# Shaping a minibinder against flagellar FliJ

The target is the flagellar FliJ protein from an unclassified Marivita.

Target sequence: MDKRFEKTREVLDARVQLLEARLATELRLKRELRSKQIAITEQGDALSASLQENATKQPHAFHFHEAYLHKLAEDQRRLQPILAQAALQRLHVQDRLKDALRQRLGLTLYLDRKANDARSRDDDENGAQVLFELMKRR

Starting binder: MEQIRQGLASARRILRAIRILIEIFGSDRDGGDPPENENLLEKFRKVERMLEEYIRSQEEKLKEKE

Computed backbone of the complex, before any changes:
């Protein structure tokens, strides 16, 4: 195996592993944020049921409901941009991972071809120069 | 009569809070909103209609006593 390209493959492998670990972190964050959204929705369901039951019976008792409605609205308003940012970051990491996987596959296929061609004749640096020029195109 | 006015004031405050909440939840379609938000939004719109009808009815009672 050509030592000049083994280091390049090792770098690509390490980058894929790093991006996979980062994606796992982003997916864990997504689960945590979804749990927060579900909690808000459940609190909203309970509050709406209480209001429907009491809307025409005891309107004087609505002070506690008013404060809780404002709290739910504020909680949702705070969570919305956090959800949006997390989604963008997750998509960014996914895109970078797809690019790294494509590069690793391309290198693997190229090296397999060059191994076959090298068996026929090529013991000089012309094959290495072509691969080096392809790798410079990043 | 005073209880009707106090009930109207409370109902109007709750209606304003409900409308704010409907606006916030109705604008949150991004970031992979779960279907639960749509169900919750419908429930708050029902509460909004119930409060609007209650306020109208109580305002009519005040006019008849005046």

All structures here are predicted, and every change in binding is computed from them rather than measured.

## The face of the first helix

Round 1 combines R13E, A17T and F25L. Binder Arg13 forms a salt bridge with target Glu66, Ala17 rests against target Leu69 and His70, and Phe25 against target Ile40 and Gln76. The calculation strongly disfavors the set. Thr17 keeps both neighbors, but Glu13 faces a like charge and Leu25 has no lasting contact. Repulsion and lost packing probably both contribute.

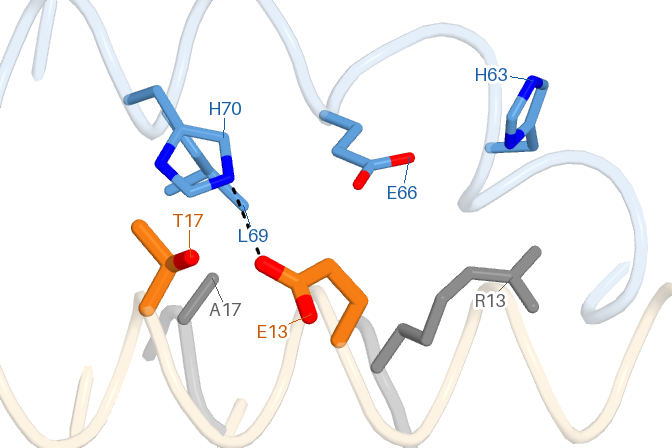
A17T and R13E, with old side chains in gray, new ones in orange, and target His63, Glu66, Leu69 and His70 in blue. Here and below, any dashes link polar atoms that lie close in one sampled model; a bond that most other predictions lack is treated as absent in the text.

The starting design remains the incumbent, the best so far, and each round builds on the incumbent until a favored variant replaces it. Round 2 makes I14V, shortening a side chain that meets target Phe62, His65, Glu66 and Leu69. Predicted affinity is essentially unchanged. Valine retains only Phe62, suggesting that the other contacts add little.

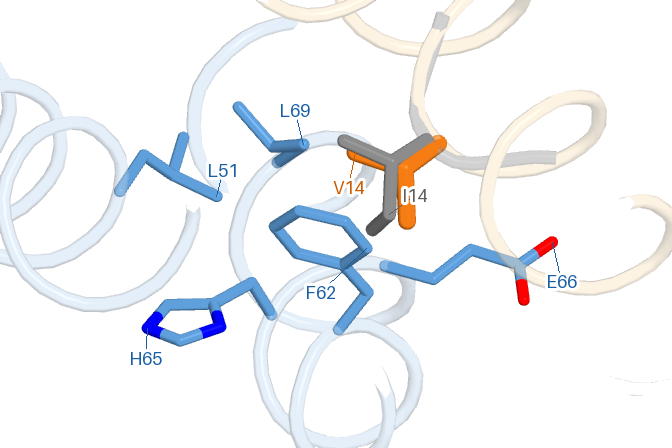
I14V beside target Leu51, Phe62, His65, Glu66 and Leu69.

Round 3 introduces L21P, F25Y and D28N. Binder Leu21 touches target Leu69, Phe25 meets target Ile40 and Gln76, and loop residue Asp28 lies against target Gln80. The substitutions are expected to reduce affinity. Asn28 gains a hydrogen bond to Gln80, but Tyr25 loses Ile40 and Pro21 only grazes the target. Proline may also distort the helix.

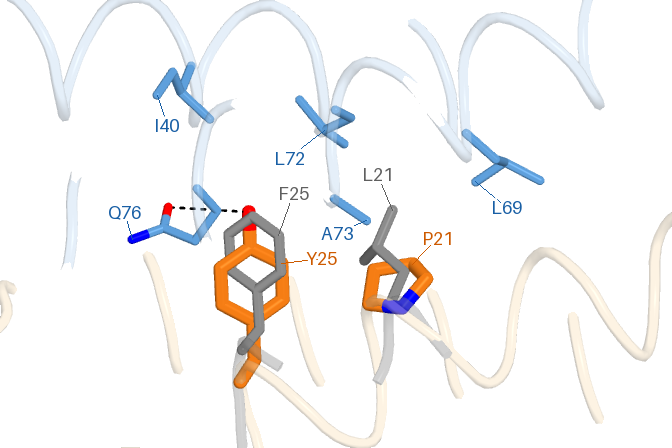
F25Y and L21P with target Ile40, Leu69, Leu72, Ala73 and Gln76.

In round 4, L21R alone replaces the leucine touching target Leu69. A large reduction in affinity is expected. The binder can no longer be placed reliably, perhaps because a long, charged side chain fits poorly here.

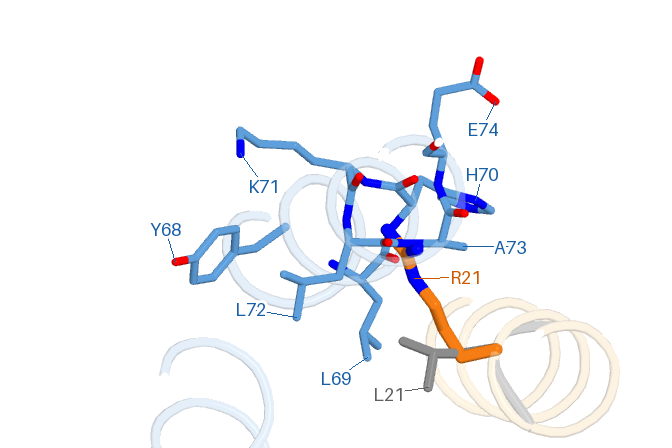
L21R, overlaid on the earlier pose, near target Leu69, Leu72 and Ala73.

## The loop and the adjoining helices

Round 5 pairs Q3E in the first helix with E36R in the loop. Binder Gln3 has no stable target contact, while Glu36 brushes target Arg34 and Thr41. The calculation favors the pair, and this variant becomes the incumbent. Neither new residue holds a contact, but binder Asp33 gains a salt bridge with target Arg90. The benefit may be indirect, through a repositioned loop.

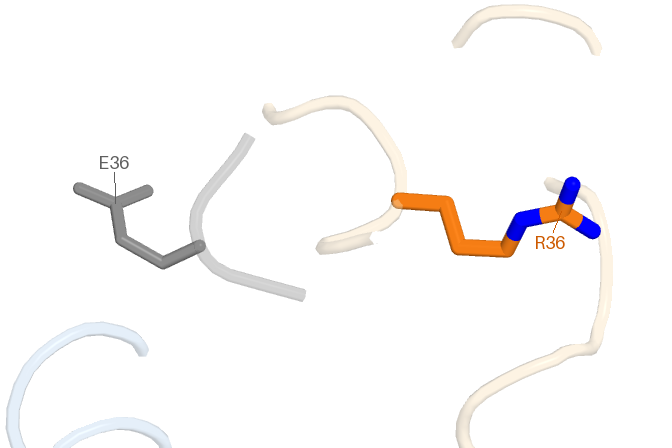
E36R, with the old binder overlaid on the new pose and no target residue close enough to draw.

Round 6 applies I18V and F25P to the first helix, where Ile18 contacts target Leu69 and Phe25 contacts target Ile40 and Gln76. The variant is strongly disfavored by the calculation. Val18 still reaches Leu69, but Pro25 merely skims target Gln80, and the bridge to target Arg90 disappears. Exchanging an aromatic ring for a helix breaker is the likelier cause.

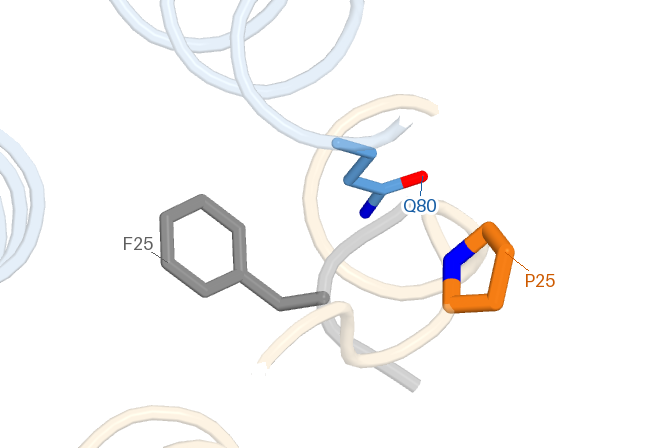
F25P near target Gln80, with the old binder overlaid on the new pose.

Round 7 repeats I14V on this incumbent, whose Ile14 touches target Phe62, Glu66 and Leu69. The calculation has no clear preference, so isoleucine stays. Valine keeps Phe62 and Glu66, and the reach to Leu69 again appears dispensable.

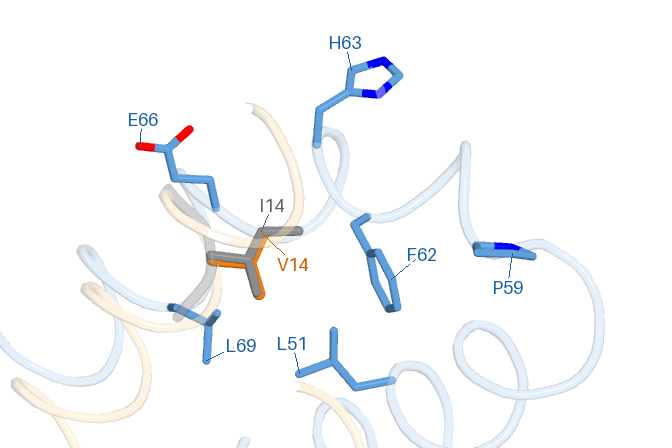
I14V among target Leu51, Pro59, Phe62, His63, Glu66 and Leu69.

Round 8 joins I24K with K43R. Binder Ile24 nestles against target Ala73, Gln76 and Arg77, its backbone hydrogen bonded to Gln80; Lys43, on the second helix, pairs with target Asp45. Together they are expected to reduce affinity sharply. No dependable binding arrangement emerges. Since K43R preserves charge, replacing the hydrophobic Ile24 is the more plausible cause.

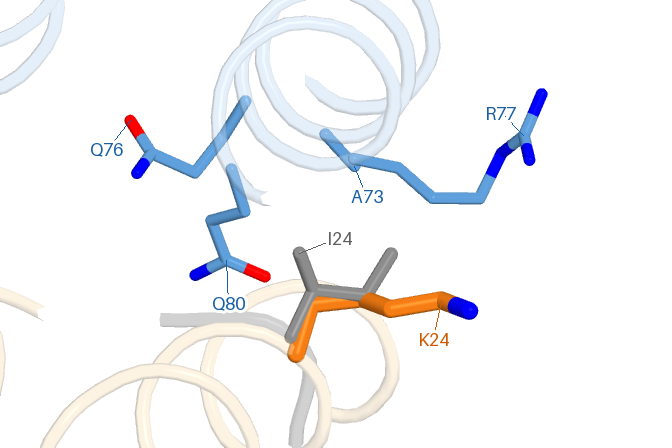
I24K, overlaid on the earlier pose, with target Ala73, Gln76, Arg77 and Gln80.

## Across the two helices

Round 9 makes V47N in the second helix, where valine sits against target Ser48, Leu51 and Gln52. The substitution is expected to enhance affinity and is carried forward. Asn47 stays against Ser48 and Leu51 while hydrogen bonding to Gln52 and to both the side chain and backbone of Ser48. An amide, able to donate and accept hydrogen bonds, seems to suit this polar patch.

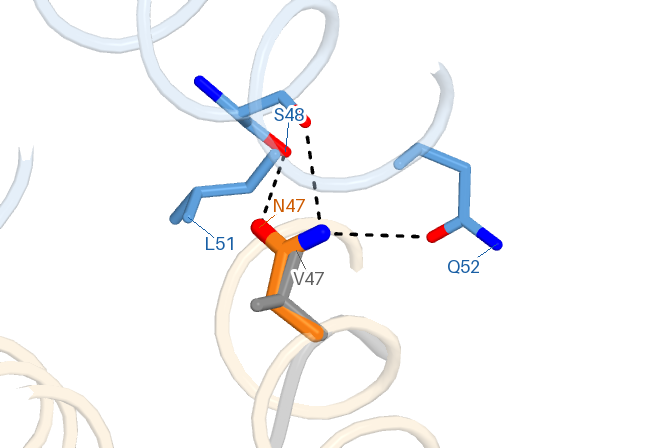
V47N beside target Ser48, Leu51 and Gln52.

Round 10 tests F25H on a ring that now contacts target Ile40, Leu72 and Gln76. The calculation disfavors it heavily. The binder's placement becomes uncertain, suggesting that the smaller, more polar histidine cannot reproduce phenylalanine's hydrophobic packing.

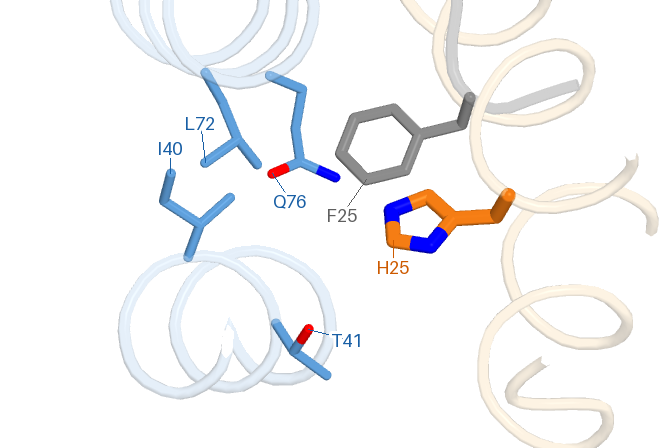
F25H with target Ile40, Thr41, Leu72 and Gln76.

Round 11 combines F25M, at the same site, with L40N and K46Q on the second helix. Binder Leu40 covers target Thr41, Gly44 and Asp45, while Lys46 just reaches target Gln52. Predicted affinity falls steeply. With no trustworthy pose, new contacts cannot be assigned, though weakening two hydrophobic contacts at once could explain the loss.

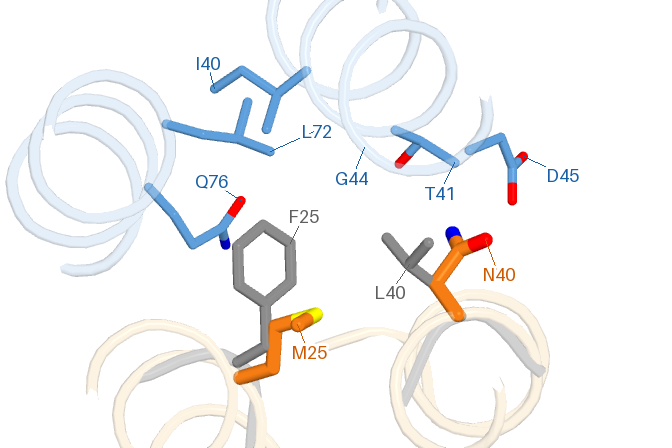
L40N and F25M, overlaid on the earlier pose, near target Ile40, Thr41, Gly44, Asp45, Leu72 and Gln76.

In round 12, Y54W enlarges a second-helix residue that lightly touches target Ala55 and Pro59. Little change in affinity is expected, and the incumbent stands. Trp54 settles against target Thr56 and Pro59, but losses elsewhere, including binder Asn47's hydrogen bond to target Gln52, may cancel the gain.

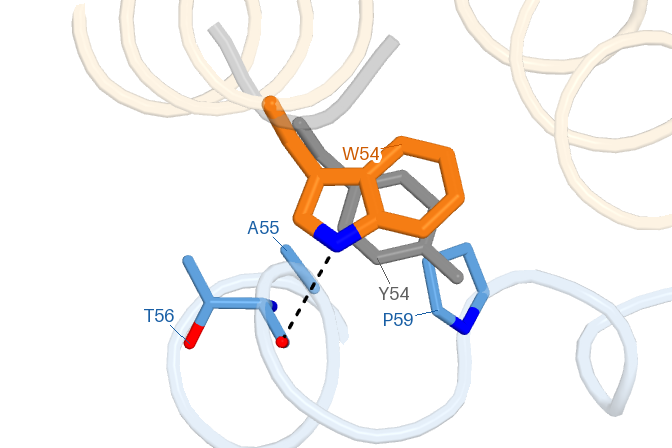
Y54W beside target Ala55, Thr56 and Pro59.

## The first helix, the loop and their neighbors

Round 13 brings I14M and D33P. Binder Ile14 contacts target Phe62, His65, Glu66 and Leu69, and Asp33 now only grazes target Leu83 and Ala87. The pair is disfavored by the calculation. Met14 adds target Leu51 and Pro33 brushes target Gln80, but binder Phe25 loses target Leu72. A stiffer loop or the longer methionine could be responsible.

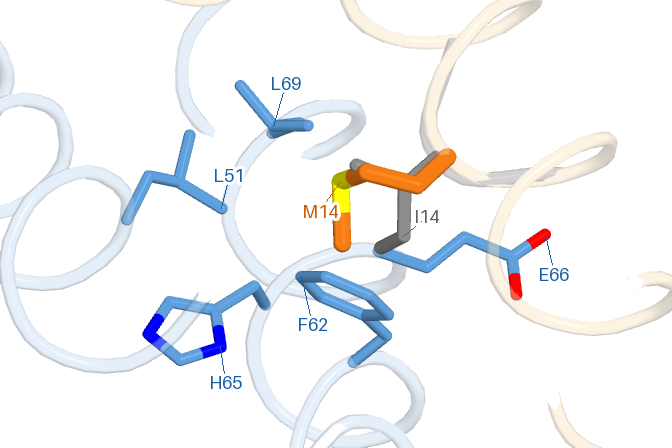
I14M among target Leu51, Phe62, His65, Glu66 and Leu69.

Round 14 makes R13I, G31I and D33H. Binder Arg13 bridges to target Glu66, whereas Gly31 and Asp33 have little or no target contact. This set is expected to reduce affinity. Ile13 still touches Glu66 but cannot pair with its charge, and neither loop residue engages. The missing salt bridge may outweigh packing gained elsewhere.

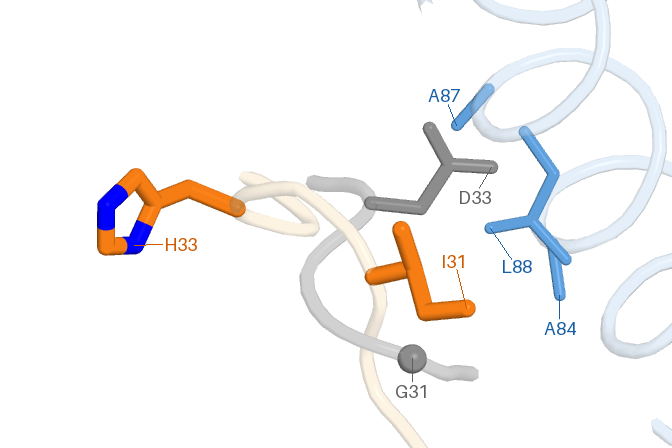
D33H and G31I near target Ala84, Ala87 and Leu88, with the old binder overlaid on the new pose.

In round 15, I20V trims a residue that skims target His70 and Ala73. The calculation rates it about level with the incumbent, which is retained. Val20 has no persistent contact, consistent with a peripheral position.

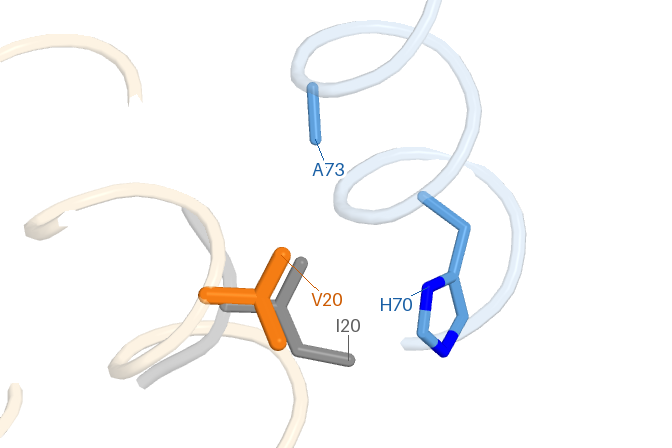
I20V beside target His70 and Ala73.

Round 16 combines I14V, L21N and G32E. Binder Ile14 meets target Phe62, His65, Glu66 and Leu69, Leu21 now rests on target Leu72 and Ala73, and Gly32 has no steady partner. The calculation favors this variant, making it the incumbent. Val14 contacts target Leu51, Phe62 and Glu66, Glu32 stays free, and Asn21 hydrogen bonds to the target backbone at Leu69 and Ala73. The second helix also gains packing. Since I14V alone is neutral, Asn21 is a plausible contributor, although its effect is not isolated.

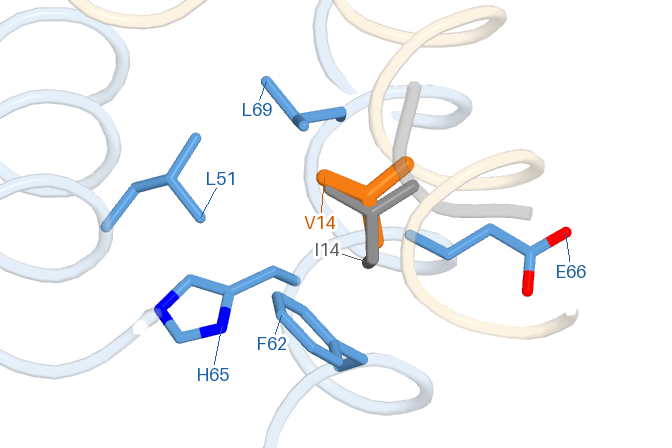
I14V with target Leu51, Phe62, His65, Glu66 and Leu69.

Round 17 tries A9S and D33S. Binder Ala9 lacks a stable contact, while Asp33 now forms salt bridges with target Lys30 and Arg34. Predicted affinity holds about steady, and neither substitution is kept. Neither serine engages the target, but binder Asn37 gains a hydrogen bond to target Thr41. The loop's bridges thus appear weak or replaceable.

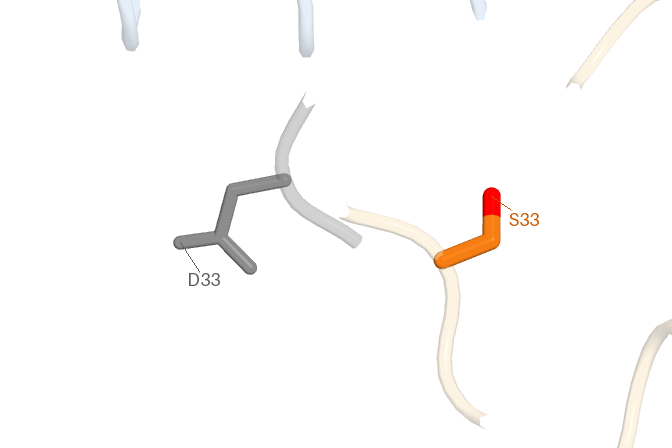
D33S, with the old binder overlaid on the new pose and no target residue near enough to show.

Round 18 pairs F25T with L40Y. Binder Phe25 lies against target Ile40, Leu72 and Gln76, and Leu40 against target Gly44 and Asp45. A reduction in affinity is expected. Tyr40 contacts target Thr41 and Gly44, while Thr25 hydrogen bonds to Gln76, probably too little to repay the ring's lost packing.

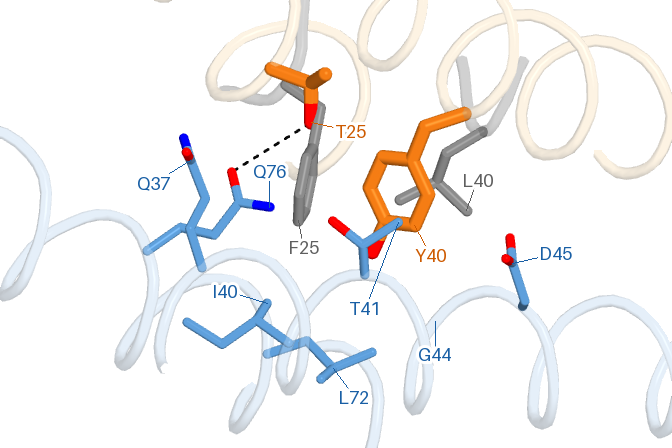
L40Y and F25T near target Gln37, Ile40, Thr41, Gly44, Asp45, Leu72 and Gln76.

## The whole interface

The best design is that of round 16, carrying Q3E, I14V, L21N, G32E, E36R and V47N. The calculation strongly favors it over the start and predicts its interface with confidence.

Final binder: MEEIRQGLASARRVLRAIRINIEIFGSDRDGEDPPRNENLLEKFRKNERMLEEYIRSQEEKLKEKE

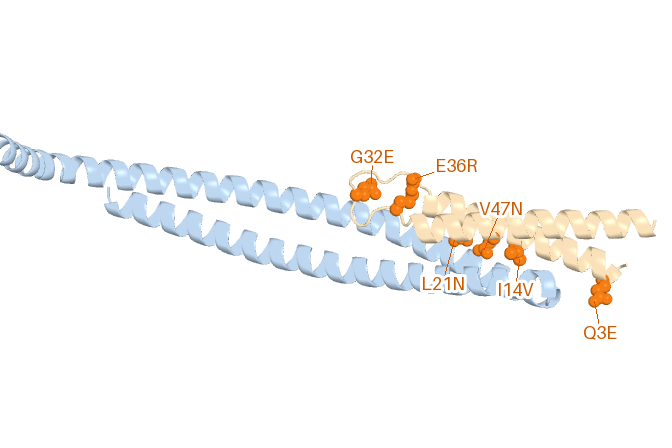
The final complex, with the target pale blue, the binder pale orange and side chains that differ from the start as orange spheres.

Against FliJ, the predictions favor a binder with Phe25 on target Ile40, Leu72 and Gln76, hydrophobic Ile24 beside target Ala73, and positive Arg13 opposite target Glu66. Isoleucine or valine serves at binder position 14. On the second helix, Leu40, Lys43 and Phe44 are retained, though their individual contributions are untested. Small amides are favored where they find hydrogen bonds: clearly Asn47, with target Ser48 and Gln52, and probably Asn21, with the target backbone.

The predictions argue against arginine at binder position 21 and histidine at 25. Combined substitutions also caution against other replacements of Phe25, proline in the first helix, lysine at 24 and loss of the positive charge at 13.